# Editing a nanobody against a Brevibacterium MmcQ/YjbR protein

The target was an MmcQ/YjbR family DNA-binding protein from Brevibacterium.

Target sequence: MDRDAVLAFVADEFSIEPDFSWMHHPDYAVLRHADTGKWFALVMDVPAEKLGLAGDAVHEVMNIKVDPDELDALLDGGGVLPAYHMHKGSWASVLLGDAEDALDAAEVQRLIRASFALTPGW

Starting nanobody (numbered sequentially, not by an antibody scheme): QVQLQESGGGLVQPGGSLRLSCAASGSIPSNNYMGWYRQAPGKQREPVAISRSDGTIKYAEPVKGRFTISRDNAQNKVYLQMNSLKPEDTAVYYCWLYFYYSPDDSWGQGTQVTVSS

Here is the predicted structure of the unmutated complex.
């Protein structure tokens, strides 16, 4: 799944539109519960260097909240990195799009649903 | 780091009133959510009332018309006026703060509210 597919999935599944109100990162899309404002995902374009990856590529990345007990397995499986810009013990960064180790669409959707449940709204 | 201090809990008769207060201290951006959650014995913590810094307010259905949330943005305080209290309102009430640009909650230690004859 790429960035646009993630945003479309969230709109269809949860009826939630992205929030682009970050002044210094106008391309960052925050996905939050409408009632409590709690974040369940953040979609970004991140340079490889900032992710600790080789090369000059800019990667589509989604941060999601994770069960801490699942985190080590997710990090070991490929396509998931330690969280960029968020607490690394409770968040993880998912590589999106055509990344070599990108998770399949079903796994990306599972992780989004899990993060939504870990950050309950009203 | 943010710290939340609740006050105003206590024992009250059914039909009575209480006013809860919460003061937030620390590094608090102006764009935030403040509010109240409660946890009754044997139940999960649930939202009661939430106020955004822009003035938007939401109440849980069981408290609508009885509870009023208000806030002082300059002092980072939030209040809960609880009227027409019922035994089912008995719970520990927690102050809650959430930054608009941060995905992490802050919680108070809680204040006990007991509604009993």
């Amino acid at each position: 799944m790429d960035r646009d597919a993630v945003l479309a999935f969230v709109a269809d599944e949860f009826s939630i539109e992205p929030d682009f109100s970050w002044m210094h990162h106008p391309d960052y899309a925050v996905l939050r519960h409408a009632d409590t404002g709690k974040w369940f995902a953040l979609v970004m374009d991140v340079p490889a260097e900032k992710l600790g990856l080789a090369g000059d590529a800019v990667h589509e990345v989604m941060n999601i909240k994770v069960d801490p007990d699942e985190l080590d397995a997710l990090l070991d499986g490929g396509g998931v990195l330690p969280a960029y810009h968020m607490h690394k013990g409770s968040w993880a960064s998912v590589l999106l799009g055509d990344a070599e180790d990108a998770l399949d669409a079903a796994e990306v959707q599972r992780l989004i649903r899990a993060s939504f449940a870990l950050t309950p709204g009203w | 780091q943010v710290q939340l201090q609740e006050s105003g809990g206590g024992l009250v008769q059914p039909g009575g009133s209480l006013r809860l207060s919460c003061a937030a201290s620390g590094s608090i951006p102006s764009n935030n959510y403040m509010g109240w959650y409660r946890q009754a014995p044997g139940k999960q913590r649930e939202p009661v009332a939430i106020s955004r810094s822009d003035g938007t307010i939401k109440y849980a259905e069981p408290v609508k018309g009885r509870f009023t949330i208000s806030r002082d943005n300059a002092q980072n305080k939030v209040y809960l006026q609880m009227n027409s209290l019922k035994p089912e309102d008995t719970a520990v009430y927690y102050c809650w703060l959430y930054f608009y640009y941060s995905p992490d909650d802050s919680w108070g230690q809680g204040t006990q509210v007991t509604v009993s004859s």

All structures and binding effects here were predicted by computation, not measured experimentally.

## 1. Mutant at 33, 59, 98 and 105

Y33->H + Y59->R + Y98->F + D105->L was predicted to impair binding severely. In the starting design, our baseline, Y98 hydrogen-bonded to the backbone of target W39, and D105 formed a salt bridge with target K38. The edits removed that hydroxyl and that charge, but the mutant had no reliable modelled position, leaving the cause open.

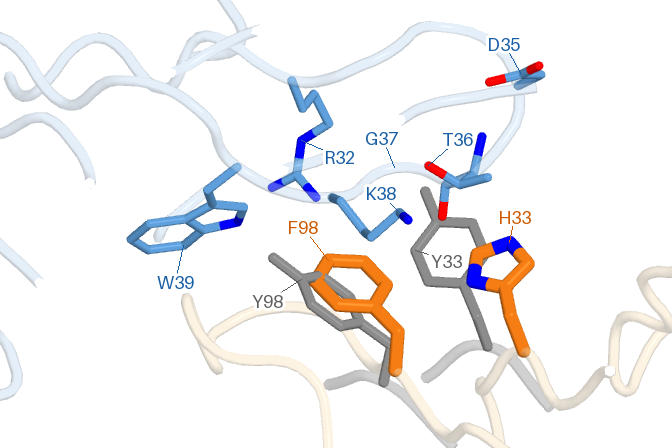
Y98->F + Y33->H, with old side chains gray, new ones orange, and target R32 and D35 through W39 blue. Here and below, any dashes link polar atoms that lie close in one sampled model; the text goes by what most predictions agree on, which may be fewer bonds.

## 2. Mutant at 58, 98 and 102

For K58->L + Y98->R + S102->D, the predicted effect was strongly negative. Binder K58 had rested against target D35 and W122, and Y98 along target G37, K38 and W39. The new contacts were uncertain, though an arginine beside target K38 could have brought like charges together.

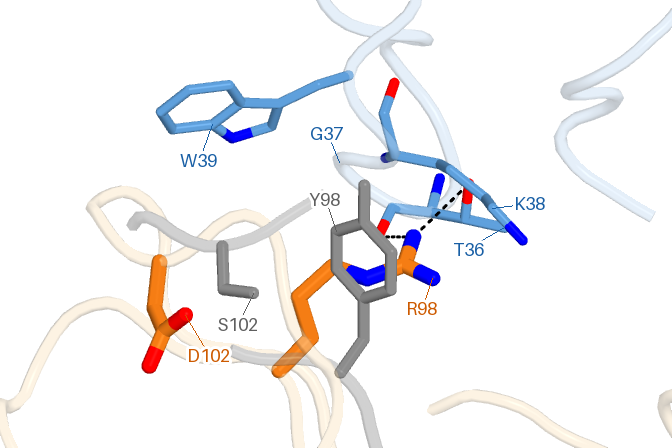
Y98->R + S102->D beside target T36, G37, K38 and W39.

## 3. Mutant at 52, 57, 98 and 101

R52->K + I57->T + Y98->D + Y101->F was predicted to be very damaging, and no convincing complex emerged. Binder R52 and I57 had made no consistent contact, and F101 kept a ring like the one that had met target W22. Suspicion therefore fell on D98, a short, charged side chain that is costly to bury.

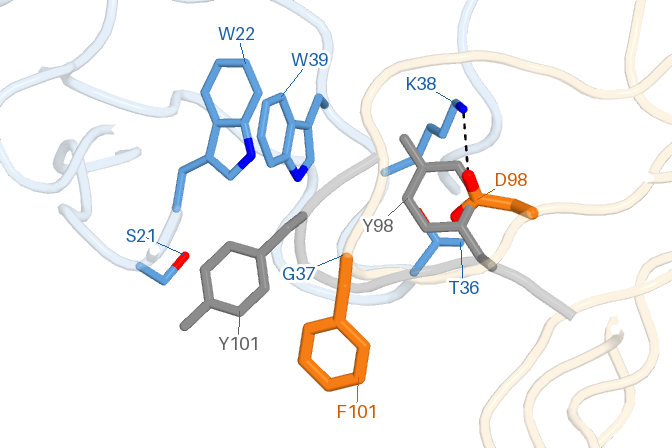
Y98->D + Y101->F with target S21, W22 and T36 through W39.

## 4. Mutant at 33, 50, 100 and 103

The predicted effect of Y33->F + I50->F + Y100->D + P103->T was negative. Binder Y100 had hydrogen-bonded to target D19, which an aspartate might repel. Threonine may also have fitted less well than proline against target W39, M86 and W91, although the mutant could not be placed well enough to tell.

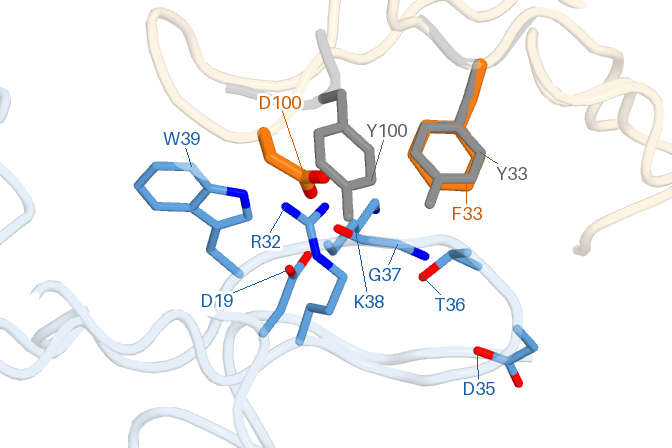
Y100->D + Y33->F laid onto the baseline's pose, with target D19, R32 and D35 through W39.

## 5. Mutant at 33, 59, 98 and 101

Y33->R + Y59->L + Y98->I + Y101->Q was predicted to improve binding and became the baseline. Where Y33 had leaned on target T36 and G37, R33 kept the T36 contact and donated a hydrogen bond to the target's D35 backbone. I98 gave up tyrosine's bond to target W39 and sat against T36, K38 and P120, so that bond was dispensable here.

Q101 lost the packing against target W22, while L59, like its predecessor, only grazed target W122. Elsewhere, binder Y37 engaged target P120 and G121, and the backbone of binder P103 bonded to target K38. No single edit could be credited.

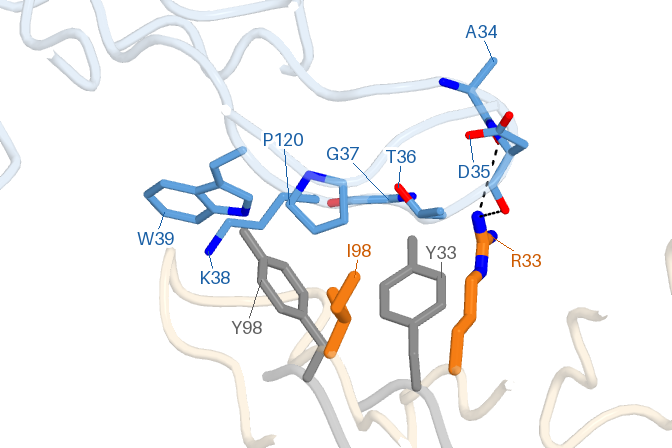
Y98->I + Y33->R with target A34 through W39 and P120.

## 6. Mutant at 33, 50, 59 and 105

R33->A + I50->T + L59->F + D105->A had a strongly negative predicted effect. Alanines could supply neither R33's hydrogen bond to target D35 nor D105's salt bridge with target K38, and T50 offered target W122 less hydrophobic surface. Any of these losses might explain why the model found no dependable arrangement.

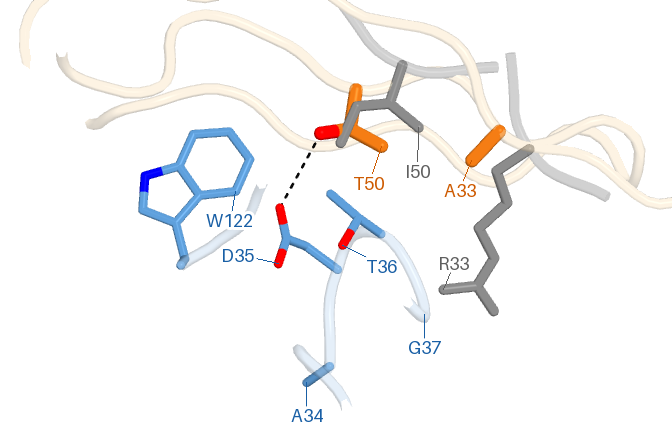
I50->T + R33->A near target A34 through G37 and W122.

## 7. Mutant at 31, 52 and 99

N31->I + R52->K + F99->L was predicted to be highly advantageous, and all three edits entered the baseline. R52 had by then been hydrogen-bonding to the backbone of target D35. K52 bonded to the A34 backbone instead and formed a salt bridge with D35, a plausible but unisolated source of the gain.

Position 31 had no lasting contact before or after, and position 99 only brushed the target, so their contacts explained little. Binder N32 gained packing and a hydrogen bond with target R32, binder Y100 shifted its packing from target R32 to S21, and binder Y37 lost its recent contacts.

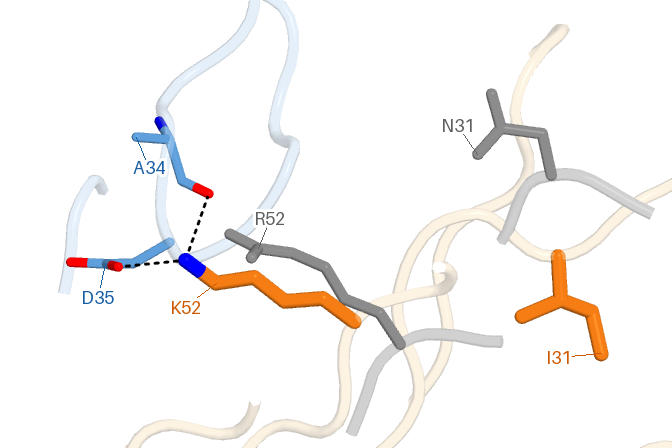
R52->K + N31->I with target A34 and D35, the old binder laid onto the new pose.

## 8. Mutant at 33, 58 and 98

R33->Y + K58->L + I98->K was predicted to impair binding greatly. In the new baseline, R33 bonded to the backbone of target A34 and D35, and K58 also paired with D35's charge. The mutant's geometry was unresolved, but it removed both positive charges and probably put another near target K38.

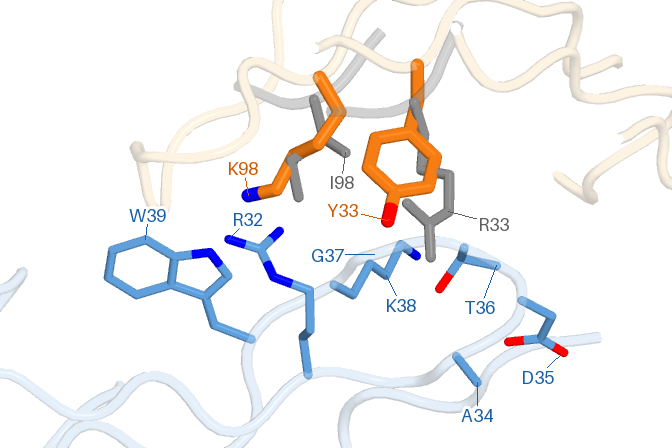
R33->Y + I98->K with target R32 and A34 through W39.

## 9. Mutant at 32, 33, 58 and 105

The prediction for N32->G + R33->L + K58->R + D105->H was sharply negative, with no trustworthy placement. R58 preserved the charge, but G32 had no side chain to offer target R32, L33's side chain could not donate hydrogen bonds, and H105 lacked the negative charge that had complemented target K38.

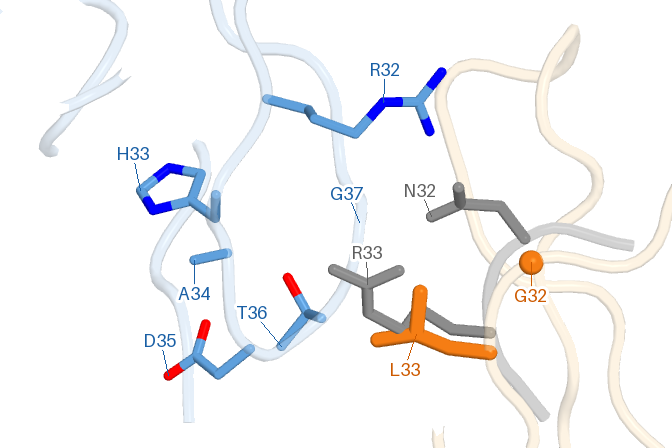
R33->L + N32->G beside target R32 through G37.

## 10. Mutant at 96, 100, 101 and 103

W96->L + Y100->N + Q101->F + P103->W was predicted to be severely damaging. Baseline Q101 now touched target W22 and hydrogen-bonded to the S21 backbone, a bond phenylalanine's side chain cannot make. Tryptophan may also have been too bulky where P103 met target W39 and M86, though the new contacts remained undetermined.

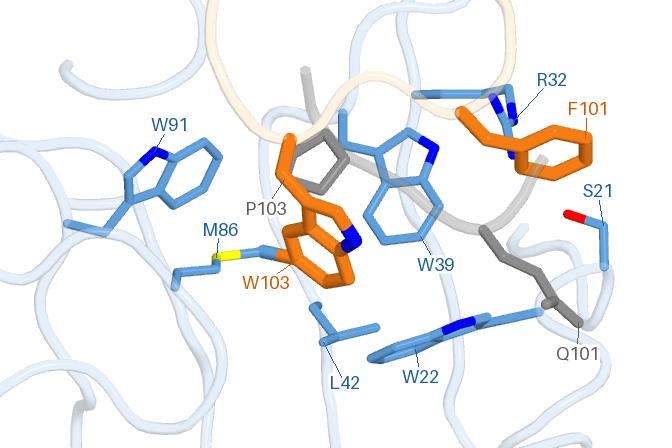
P103->W + Q101->F among target S21, W22, W39, M86 and W91.

## 11. Mutant at 33, 58, 59 and 102

With R33->Y + K58->L + L59->Y + S102->D, the predicted effect was strongly negative and the complex poorly defined. Binder S102 had bonded to target W39 through its own backbone, which aspartate could in principle preserve. Losing R33 and K58 around target D35 seemed the likelier cause.

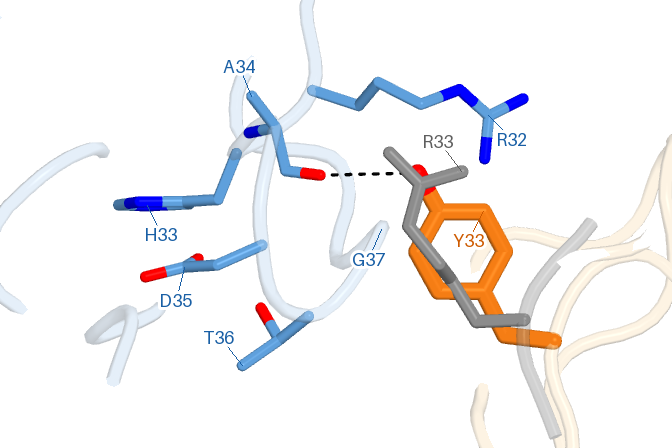
R33->Y against target R32 through G37.

## 12. Mutant at 58, 98 and 101

K58->L + I98->R + Q101->Y was predicted to impair binding badly. Keeping binder R33 was thus not enough to secure a credible complex. L58 could not form a salt bridge with target D35, and R98 introduced a positive charge where isoleucine had lain against target G37 and K38.

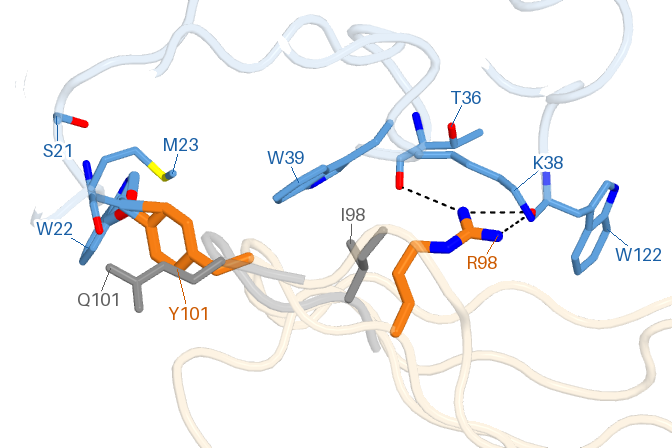
I98->R + Q101->Y with target S21, W22, T36, K38 and W39.

## 13. Mutant at 33, 58 and 98

R33->Y + K58->V + I98->Y was predicted to be highly damaging and could not be positioned reliably. Both tyrosines had made contacts in the starting design, so they were not inherently incompatible with the site. Valine, like leucine, removed a charge beside target D35, perhaps compounding the loss of R33's hydrogen bonds.

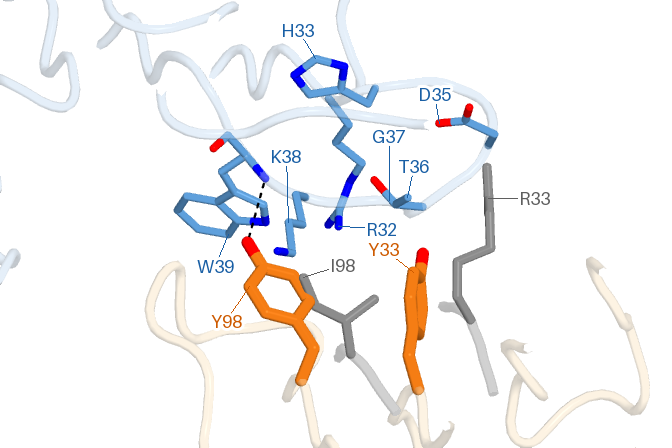
I98->Y + R33->Y near target R32, H33 and D35 through W39.

## 14. Mutant at 100, 102 and 105

Y100->R + S102->E + D105->P had a large negative predicted effect. This mutant did keep a defined interface: R100 added a salt bridge with target D19 and a hydrogen bond to S21, while E102 retained the backbone bond to target W39. P105, however, lost the salt bridge with target K38 and scarcely reached it. That loss, or proline's constraint on CDR3, may have outweighed the new bonds.

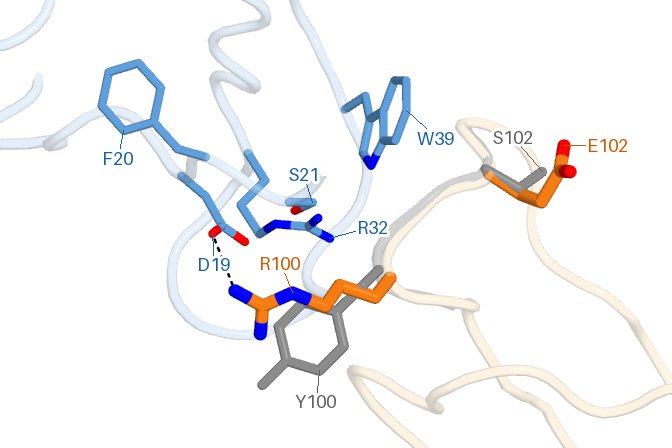
Y100->R + S102->E with target D19, F20, S21, R32 and W39.

## 15. Mutant at 33, 58, 101 and 102

R33->Y + K58->L + Q101->Y + S102->D was predicted to be very damaging. It replaced side chains that had bonded to target A34, D35 and S21, and its own contacts were unclear. It shared three edits with mutant 11, which pointed to that trio without separating its members.

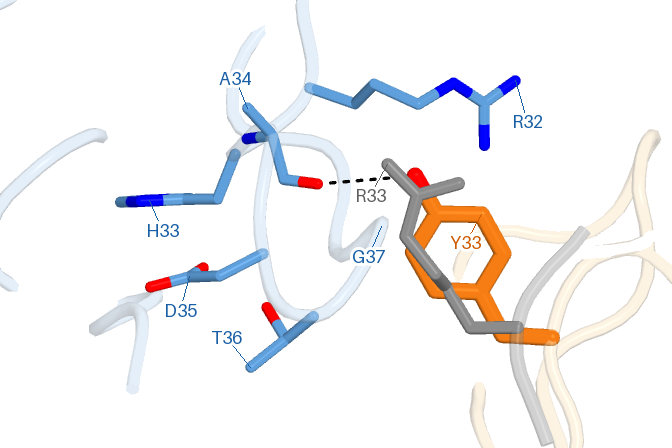
R33->Y alongside target R32 through G37.

## 16. Mutant at 52, 59, 98 and 99

For K52->A + L59->I + I98->K + L99->Y, the predicted effect was heavily negative, without a settled binding mode. Binder L59 and L99 had only skimmed the target. More likely culprits were the loss of K52's bonds to target A34 and D35, and the new lysine near target K38.

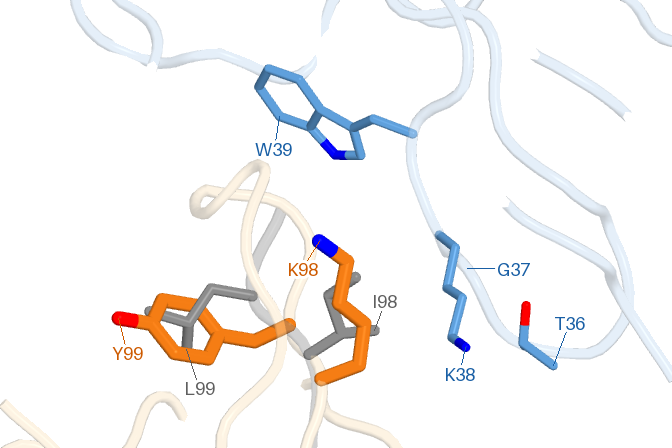
I98->K + L99->Y beside target T36 through W39.

## What the target wants from a binder

The best design was mutant 7, predicted to bind far better than the start. It carried N31->I + Y33->R + R52->K + Y59->L + Y98->I + F99->L + Y101->Q.

Final sequence: QVQLQESGGGLVQPGGSLRLSCAASGSIPSINRMGWYRQAPGKQREPVAISKSDGTIKLAEPVKGRFTISRDNAQNKVYLQMNSLKPEDTAVYYCWLILYQSPDDSWGQGTQVTVSS

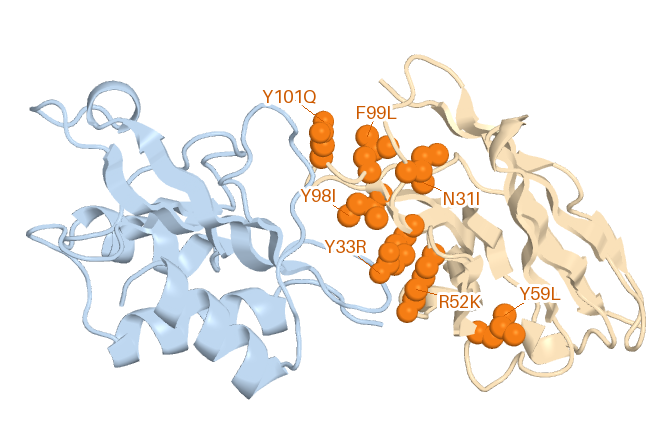
The final complex, with the target pale blue, the binder pale orange and side chains that differ from the start as orange spheres.

The predictions favored a binder that complemented the target's A34 to W39 loop. Long, positive side chains at binder R33, K52 and K58 gathered around target D35, acidic D105 paired with target K38, and uncharged I98 lay against target G37 and K38. Nonpolar packing came from binder P47 and I50 on target W122, W96 on target T36, and compact P103 on target W39 and M86. Polar binder residues N32 and Q101, with the backbones of Y100 and S102, added hydrogen bonds.

The predictions disfavored a charge at binder position 98, an aliphatic residue at 58, and replacement of R33 or D105. Because every mutant combined several edits, these preferences remained inferences.